User: The target is galactokinase.

Target sequence: MSSVSKDSVLHQFHNAYGYQATGVWSAPGRVNLIGEHTDYNSGLCLPVALEQRTLVAVALRDDQTVRIHSRQSDETYVGAVGEIGAGWAAYPTAVLWSLAREGMTVAGLDLVIDSSVPVGAGLSSSAALTCSVALAVNDLQGASLTRDQLVQVCIRAENDGVGAPTGGMDQTIAMFAKPSTALLLDCQDGSIEHIPFDLRDAGFELLVIDTRVKHSLADGQYGLRRTQCTDAAAVLGITSLREATAEQAESLSDPILRARARHVVTEINRTLSAAELLRIRRFGDIGSLLNSSHASLRDDFEVSCNELDVAVTAARLGGAVAARMTGGGFGGSAIALMPAGKSAAVTASICEAFTARTWQPPRFLHVAPGGSATRL

Starting binder: MTWEELREEFLRRAEERLRRLAEHGGEDREKRERRLREEFEENLEILRRVAEGNIESARRLMDAFFFAD

Folding the sequences together gives this model.
């Protein structure tokens, strides 16, 4: 896979439109270390920005025309500010629509997208794209929206513009990441804390395992989990499962609601525990928390799938100290934590397991924590 | 606080959680109990290692393990 660079996207802009872009902006993809299905429950999550980024080369126009070229799709979208396109074009065009709702008089633009964030892997290529576009337009128009405000613009763009539900984790890590840190996000009040996360210094590797599948039922199942969590909270007489005790979760008479609540309550505990261990530089002690998170997602929240479970099991058999699914589930990616030097054995074990089942081999990425959205 | 005091408090909280699980019963209780016991064994060992370095850090970690109690 060829690398994406500032010079490359500037060249692509010139080829597409016949003139020079005003600048290039970027934003990272992310992987969630722990804290899954907690965000819409006012809980906690602990994402890490990837070094893989989406880059956008941008220039403002004098009219309301919007032209967007994506290298990944090798297509050019043409429309007007306020129109939300289809497919991949929905995301950048929804950002423009969302900025206008903040009161910005949004100009037309010419834009080129290129990205090293794998699409469809659950690594938040959508937030990398929306956040890079939002930052670019804010800068170019001389507007002074804060990064907090740009996070909200991007959340609205995905939720209301695209119709792709998000709880804000992806946008927050994209706008606020720092190198060599994970970001502890408290979804109850939006507060963040940067937690030490230097894999190389700790003597560990973190591997993303892109299973290359997304099961077609996923969208309906995500909505069902949200409803079940809301129902569980209502039965308990509380506003959200963030407020639930472990005893309250176990007291639910409906076994499905009980399992869902148990996952959320214990996952919040696991996330806080992982953050505490990382804060005191006990990187090697978080593995059991990651493993317990996967078991909970598989058994209590029921959001895993065969490919994810096989990847997790094979990773551990190959020498990973821990592995779990990452993201919403029903496909996408897993992560595996291992001592430095073990990645070849881990990847071989996973590839053998997939080949034995006649599945397409996974794609693998090494995690190196990246920085936030920025102009290059 | 000493390690022995912290360990005793951990065990007290863990036994209370196991007692509550037994009182509610339900399907898969045996599997859930086994998983919970395994989790507590792992967490206690982690807590012991943290306490060797700094007992106050171990206290904060225990509070995180039992945040929802």
């Amino acid at each position: 896979m060829s690398s994406v660079s500032k010079d490359s996207v500037l060249h692509q802009f010139h080829n597409a439109y016949g003139y020079q872009a005003t600048g290039v902006w970027s934003a990272p993809g992310r992987v969630n270390l722990i804290g899954e299905h907690t965000d819409y429950n006012s809980g906690l999550c602990l994402p890490v920005a990837l070094e893989q980024r989406t880059l956008v080369a941008v220039a403002l126009r004098d009219d309301q025309t919007v032209r967007i070229h994506s290298r990944q799709s090798d297509e050019t979208y043409v429309g007007a500010v306020g129109e939300i396109g289809a497919g991949w074009a929905a995301y950048p065009t929804a950002v423009l629509w969302s900025l206008a709702r903040e009161g910005m008089t949004v100009a037309g633009l010419d834009l080129v997208i290129d990205s090293s964030v794998p699409v469809g892997a659950g690594l938040s290529s959508s937030a990398a794209l929306t956040c890079s576009v939002a930052l670019a337009v804010n800068d170019l128009q001389g507007a002074s929206l804060t990064r907090d405000q740009l996070v909200q613009v991007c959340i609205r763009a995905e939720n209301d513009g695209v119709g792709a539900p998000t709880g804000g984790m992806d946008q927050t890590i994209a706008m606020f990441a720092k190198p060599s840190t994970a970001l502890l996000l408290d979804c109850q009040d939006g507060s963040i804390e940067h937690i030490p996360f230097d894999l190389r210094d700790a003597g560990f590797e973190l591997l993303v395992i892109d299973t290359r599948v997304k099961h077609s039922l996923a969208d309906g199942q995500y909505g069902l989990r949200r409803t079940q969590c809301t129902d569980a909270a209502a039965v308990l007489g509380i506003t959200s499962l963030r407020e639930a005790t472990a005893e309250q979760a176990e007291s639910l008479s409906d076994p499905i609601l009980r399992a869902r609540a148990r996952h959320v309550v214990t996952e919040i505990n696991r996330t806080l525990s992982a953050a505490e261990l990382l804060r005191i530089r006990r990187f090697g002690d978080i593995g059991s928390l990651l493993n317990s998170s996967h078991a909970s997602l598989r058994d209590d929240f029921e959001v895993s799938c065969n490919e994810l479970d096989v990847a997790v099991t094979a990773a551990r058999l190959g020498g990973a100290v821990a592995a779990r699914m990452t993201g919403g589930g029903f496909g996408g990616s897993a992560i595996a934590l291992m001592p430095a030097g073990k990645s070849a054995a881990v990847t071989a074990s996973i590839c053998e397991a997939f080949t034995a089942r006649t599945w397409q081999p996974p794609r693998f990425l090494h995690v190196a924590p990246g920085g936030s959205a920025t102009r290059l | 606080m000493t390690w022995e005091e912290l360990r005793e408090e951990f065990l007290r909280r863990a036994e209370e959680r196991l007692r509550r699980l037994a009182e509610h019963g339900g399907e898969d209780r045996e599997k859930r109990e086994r998983r919970l016991r395994e989790e507590f064994e792992e967490n206690l060992e982690i807590l012991r290692r943290v306490a060797e370095g700094n007992i106050e850090s171990a206290r904060r970690l225990m509070d995180a393990f039992f945040f929802a109690d």

Model: All structures and effects here come from a prediction model, and real binding may differ.

User: The first mutant is F67E, in the binder's tail loop, where F67 rests against the target's I268 and L272. Tell me plainly whether it helps or harms binding.

Model: It harms predicted binding badly. E67 still touches the target's L272 and makes a backbone hydrogen bond with N269, but leaves I268. Elsewhere, binder R32 loses its salt bridge to target E250. A charge may be unwelcome beside this hydrophobic patch. The starting binder remains the working design.

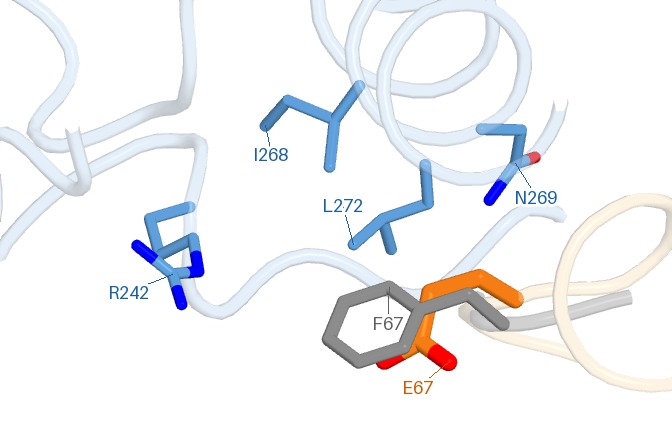
F67E, with the old side chain gray, the new one orange, and target residues R242, I268, N269 and L272 blue. Only one of the repeated predictions is pictured each time, with dashes for its possible hydrogen bonds; the text goes by what most predictions agree on, which may be fewer bonds.

User: R49, in the binder's second helix, forms a salt bridge with target D285. If I drop R49E from the panel, would I miss a better binder?

Model: No, drop it; modelled binding declines sharply. E49 pairs with the target's R282 instead and touches I280, while binder R32 and R35 lose their salt bridges to target E250 and D300. The new charge pair apparently cannot replace those lost.

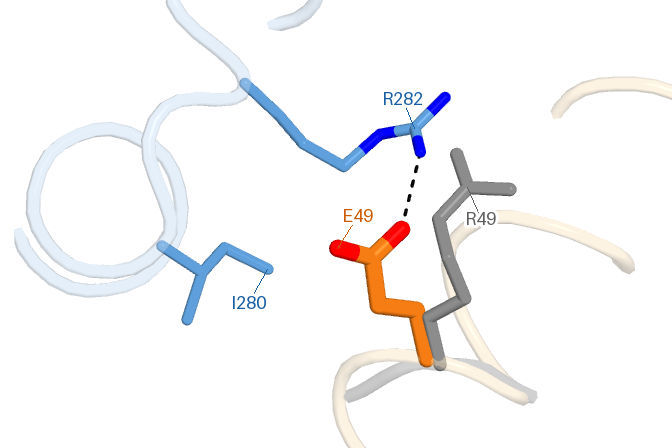
R49E beside target I280 and R282, with the old binder overlaid on the new pose.

User: Binder E27 sits in a loop and only grazes target R258. Should I prioritize E27M?

Model: No, predicted binding falls steeply. The model cannot place this mutant on the target with confidence, so there are no new contacts to interpret. An acidic residue near R258 may be useful, but so faint a contact does not explain so large a loss.

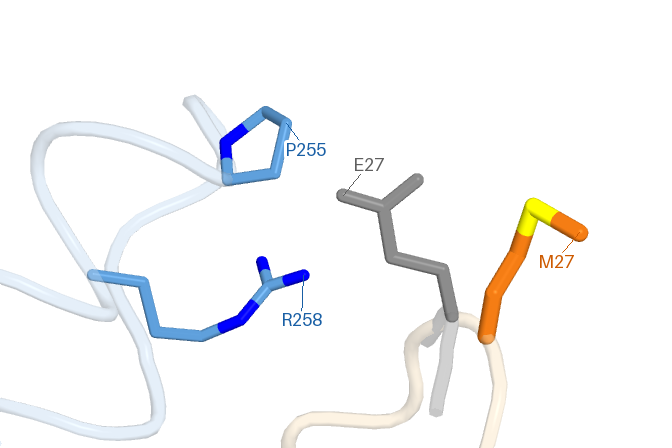
E27M overlaid on the earlier pose, near target P255 and R258.

User: Back at binder R49, the partner of target D285, is binding lower or higher after the uncharged swap R49Q?

Model: Much lower, in the prediction. Q49 makes no consistent contact with the target, and the binder adopts a different pose. Both glutamate and glutamine give up the D285 salt bridge, which suggests that it helps hold the binder in place.

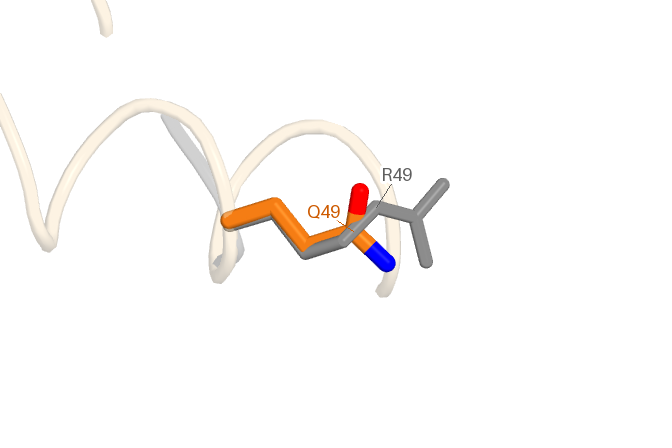
R49Q, with the old binder overlaid on the new pose.

User: F67S puts a small polar residue where the binder's ring meets target I268 and L272. Is that a favourable change?

Model: Yes, it is predicted to be favourable, and this mutant becomes the working design. S67 has no stable target contact here, and binder L61 and F65 lose contacts with target E276 and N269 respectively, so the contacts do not explain the gain. The ring appears dispensable, and the trouble with glutamate may have been its charge.

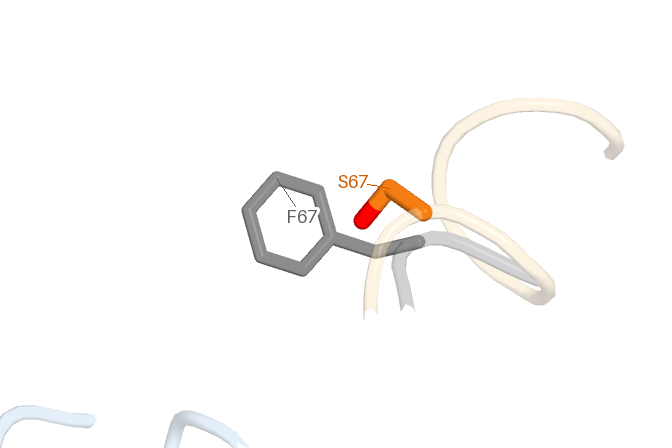
F67S, with the old binder superimposed on the new pose.

User: V50, in the binder's second helix, lies against target E276, L277 and I280. Does V50I help or harm?

Model: Neither, really, according to the model. I50 touches the same three residues, so the extra methyl group seems to fit without adding anything. The working design keeps V50.

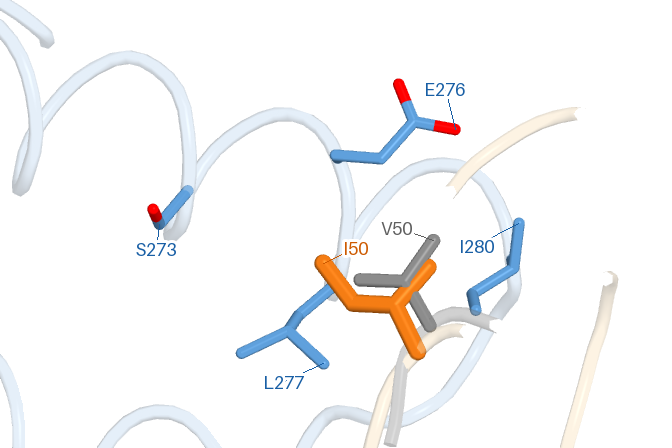
V50I with target S273, E276, L277 and I280.

User: One mutant combines A64I, in the binder's third helix, with D69N at its tip. A64 just brushes target L272, and D69 just brushes T245. Would skipping it mean missing a better binder?

Model: Yes, keep it; it is expected to bind better, and both swaps enter the working design. I64 nestles against the target's L272, S273 and E276 and makes a backbone hydrogen bond with N269. Binder N69 hydrogen-bonds to the backbone of target V265, though binder R60 loses its salt bridge to E276. Isoleucine plausibly fills space that alanine leaves empty, but this mutant alone cannot separate the two swaps.

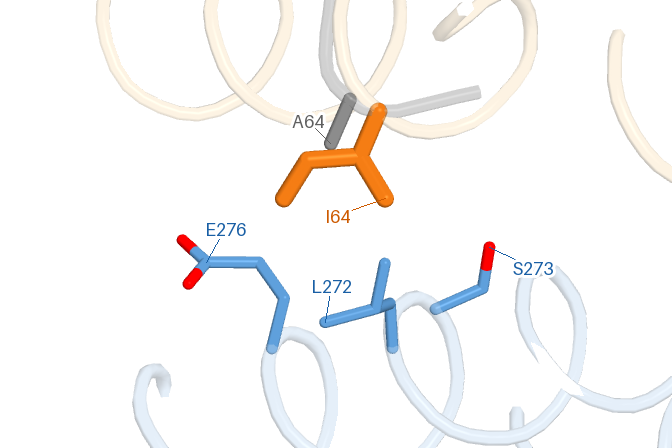
A64I with target L272, S273 and E276, the old binder overlaid on the new pose.

User: Next along that helix, binder F65 leans on target S273. Does F65I deserve priority?

Model: No, computed binding falls, so F65 stays. I65 only skims the target's N269 and S273, and binder V50 loses touch with target R282, although the salt bridge from binder R60 to target E276 returns. The shorter, branched side chain probably cannot cover the surface that the ring reaches.

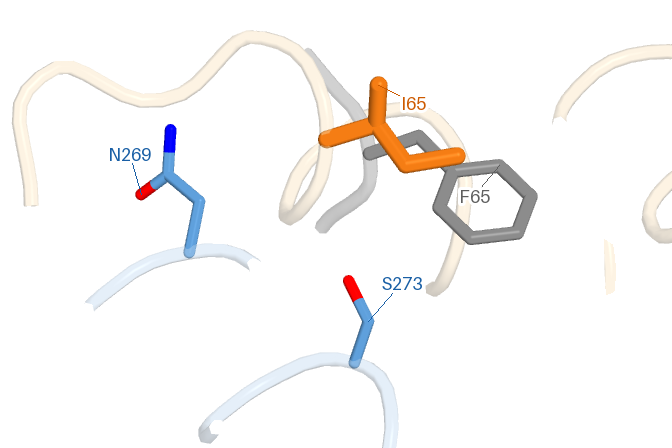
F65I beside target N269 and S273.

User: I46, in the binder's second helix, contacts target L277 and D285, while binder N69 bonds to the backbone of target V265. Is binding lower or higher after I46H with N69Y?

Model: Far lower, as modelled, and neither swap is kept. H46 retains both contacts and adds a hydrogen bond to D285, whereas Y69 loses the V265 bond and hardly reaches target A246. The pose also shifts. A polar ring may suit L277 poorly, or tyrosine may be awkward at the tip; either swap could be responsible.

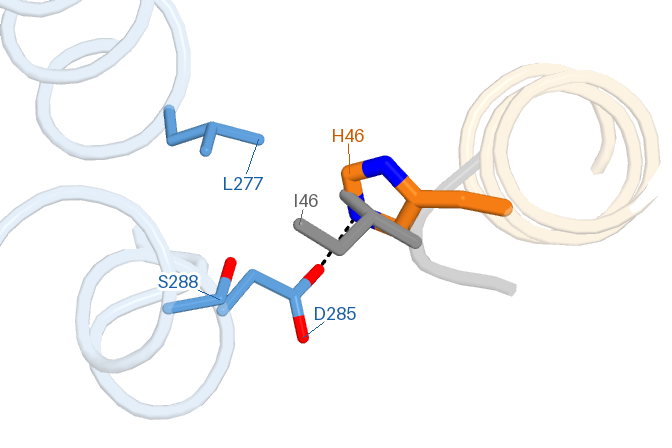
I46H with target L277, D285 and S288.

User: H24, in the binder's first helix, sits against target E250 and S251. Could you say whether H24K is favourable?

Model: It is unfavourable for predicted binding, so H24 stays. K24 leaves those two residues and forms a salt bridge with target E247. Binder R20 already pairs with E247, so a second positive charge there may be worth less than the packing of the histidine ring.

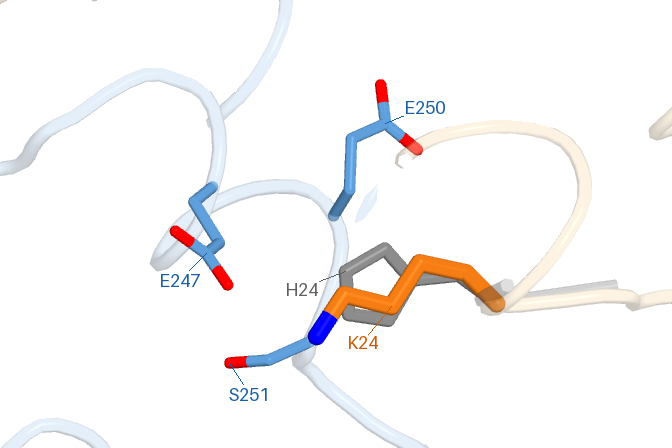
H24K near target E247, E250 and S251.

User: R20I with N69R replaces that first-helix partner of target E247 and the tip residue bonded to target V265. Does the pair help or harm?

Model: Neither; predicted binding is about the same, and the working design stands. I20 lies against the target's E247 and E250, while R69 lightly touches T245, A246 and E247. Binder R32 trades target E250 for D300, and binder R35 gains a salt bridge to target D299. Gains and losses may cancel, but each swap's own effect is unknown.

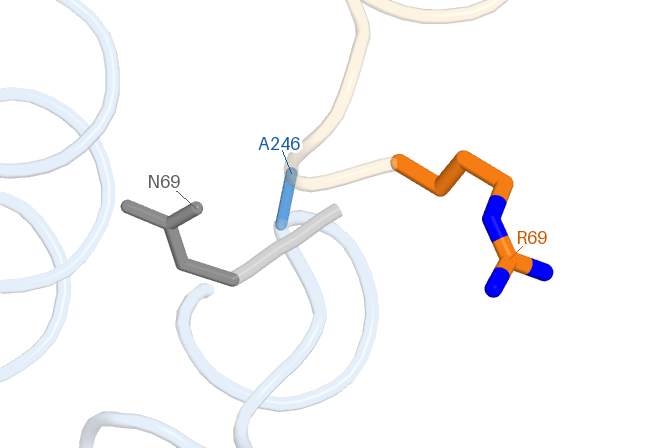
N69R near target A246, with the old binder overlaid on the new pose.

User: N69Q lengthens the binder side chain that bonds to target V265. I'm tempted to drop it. Would I miss a better binder?

Model: No, it is expected to bind about the same, and it is not carried forward. Q69 loses that bond and makes only glancing contact with target R242, I268 and L272, while binder H24 gains a hydrogen bond to target E247. The V265 bond may contribute little.

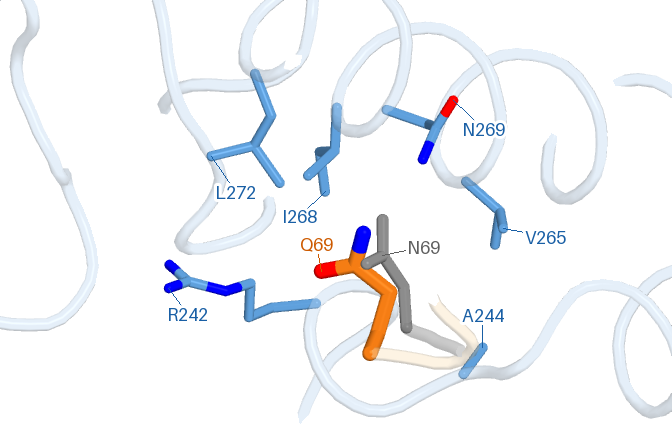
N69Q among target R242, A244, V265, I268, N269 and L272.

User: N69D puts the original aspartate in place of the binder asparagine that bonds to target V265. Should I prioritize it?

Model: Yes, predicted binding rises, and this becomes the working design. D69 only grazes target T245, while binder R17 gains contact with target A246. These contacts do not clearly explain the improvement, though the V265 bond again looks dispensable. Since undoing D69N helps, the earlier gain from that pair can be assigned to A64I.

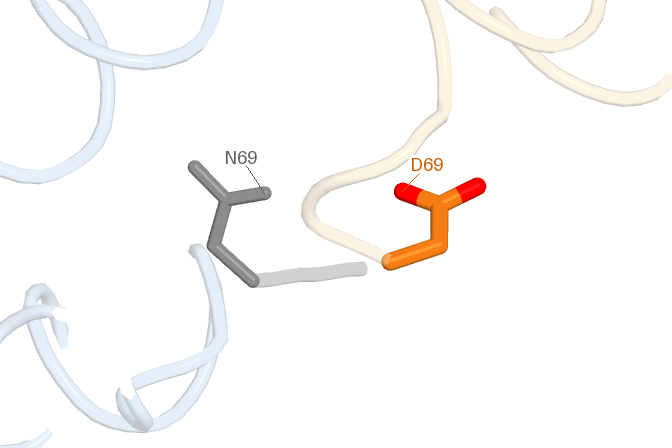
N69D, with the old binder laid over the new pose.

User: Which design comes out best overall?

Model: The one carrying F67S and A64I. It is predicted to bind far better than the starting binder, and its interface is modelled with confidence.

Its sequence: MTWEELREEFLRRAEERLRRLAEHGGEDREKRERRLREEFEENLEILRRVAEGNIESARRLMDIFFSAD

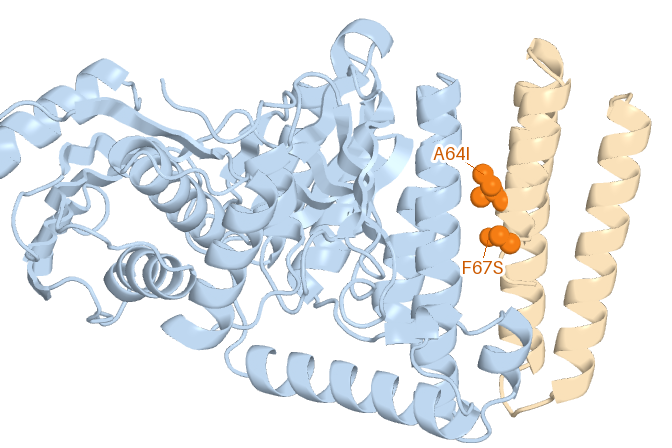
The whole final complex, with the target pale blue, the binder pale orange, and the changed side chains I64 and S67 as orange spheres.

User: What does this target want from a binder?

Model: The predictions favour hydrophobic packing along the target helix bearing L272, S273, E276, L277 and I280. Binder I46, V50, L61, I64 and F65 supply it. Isoleucine does better than alanine at 64, phenylalanine does better than isoleucine at 65, and valine or isoleucine serves at 50.

Around that core, they favour arginine at binder position 49 to pair with target D285, histidine at 24 against target E250 and S251, and the original glutamate at 27. Binder R20, D28, R32, R35 and R60 add salt bridges, though none is tested alone. In the tail, the preference is for a small, neutral serine at 67, which hydrogen-bonds to target N269 in the final model, and for aspartate over asparagine at 69.

The predictions argue against glutamate at 67, losing the positive charge at 49, methionine at 27, lysine at 24, and I46H combined with N69Y. Several of those mutants gain a salt bridge or hydrogen bond and still fare worse, so a new polar contact needs weighing against what it displaces.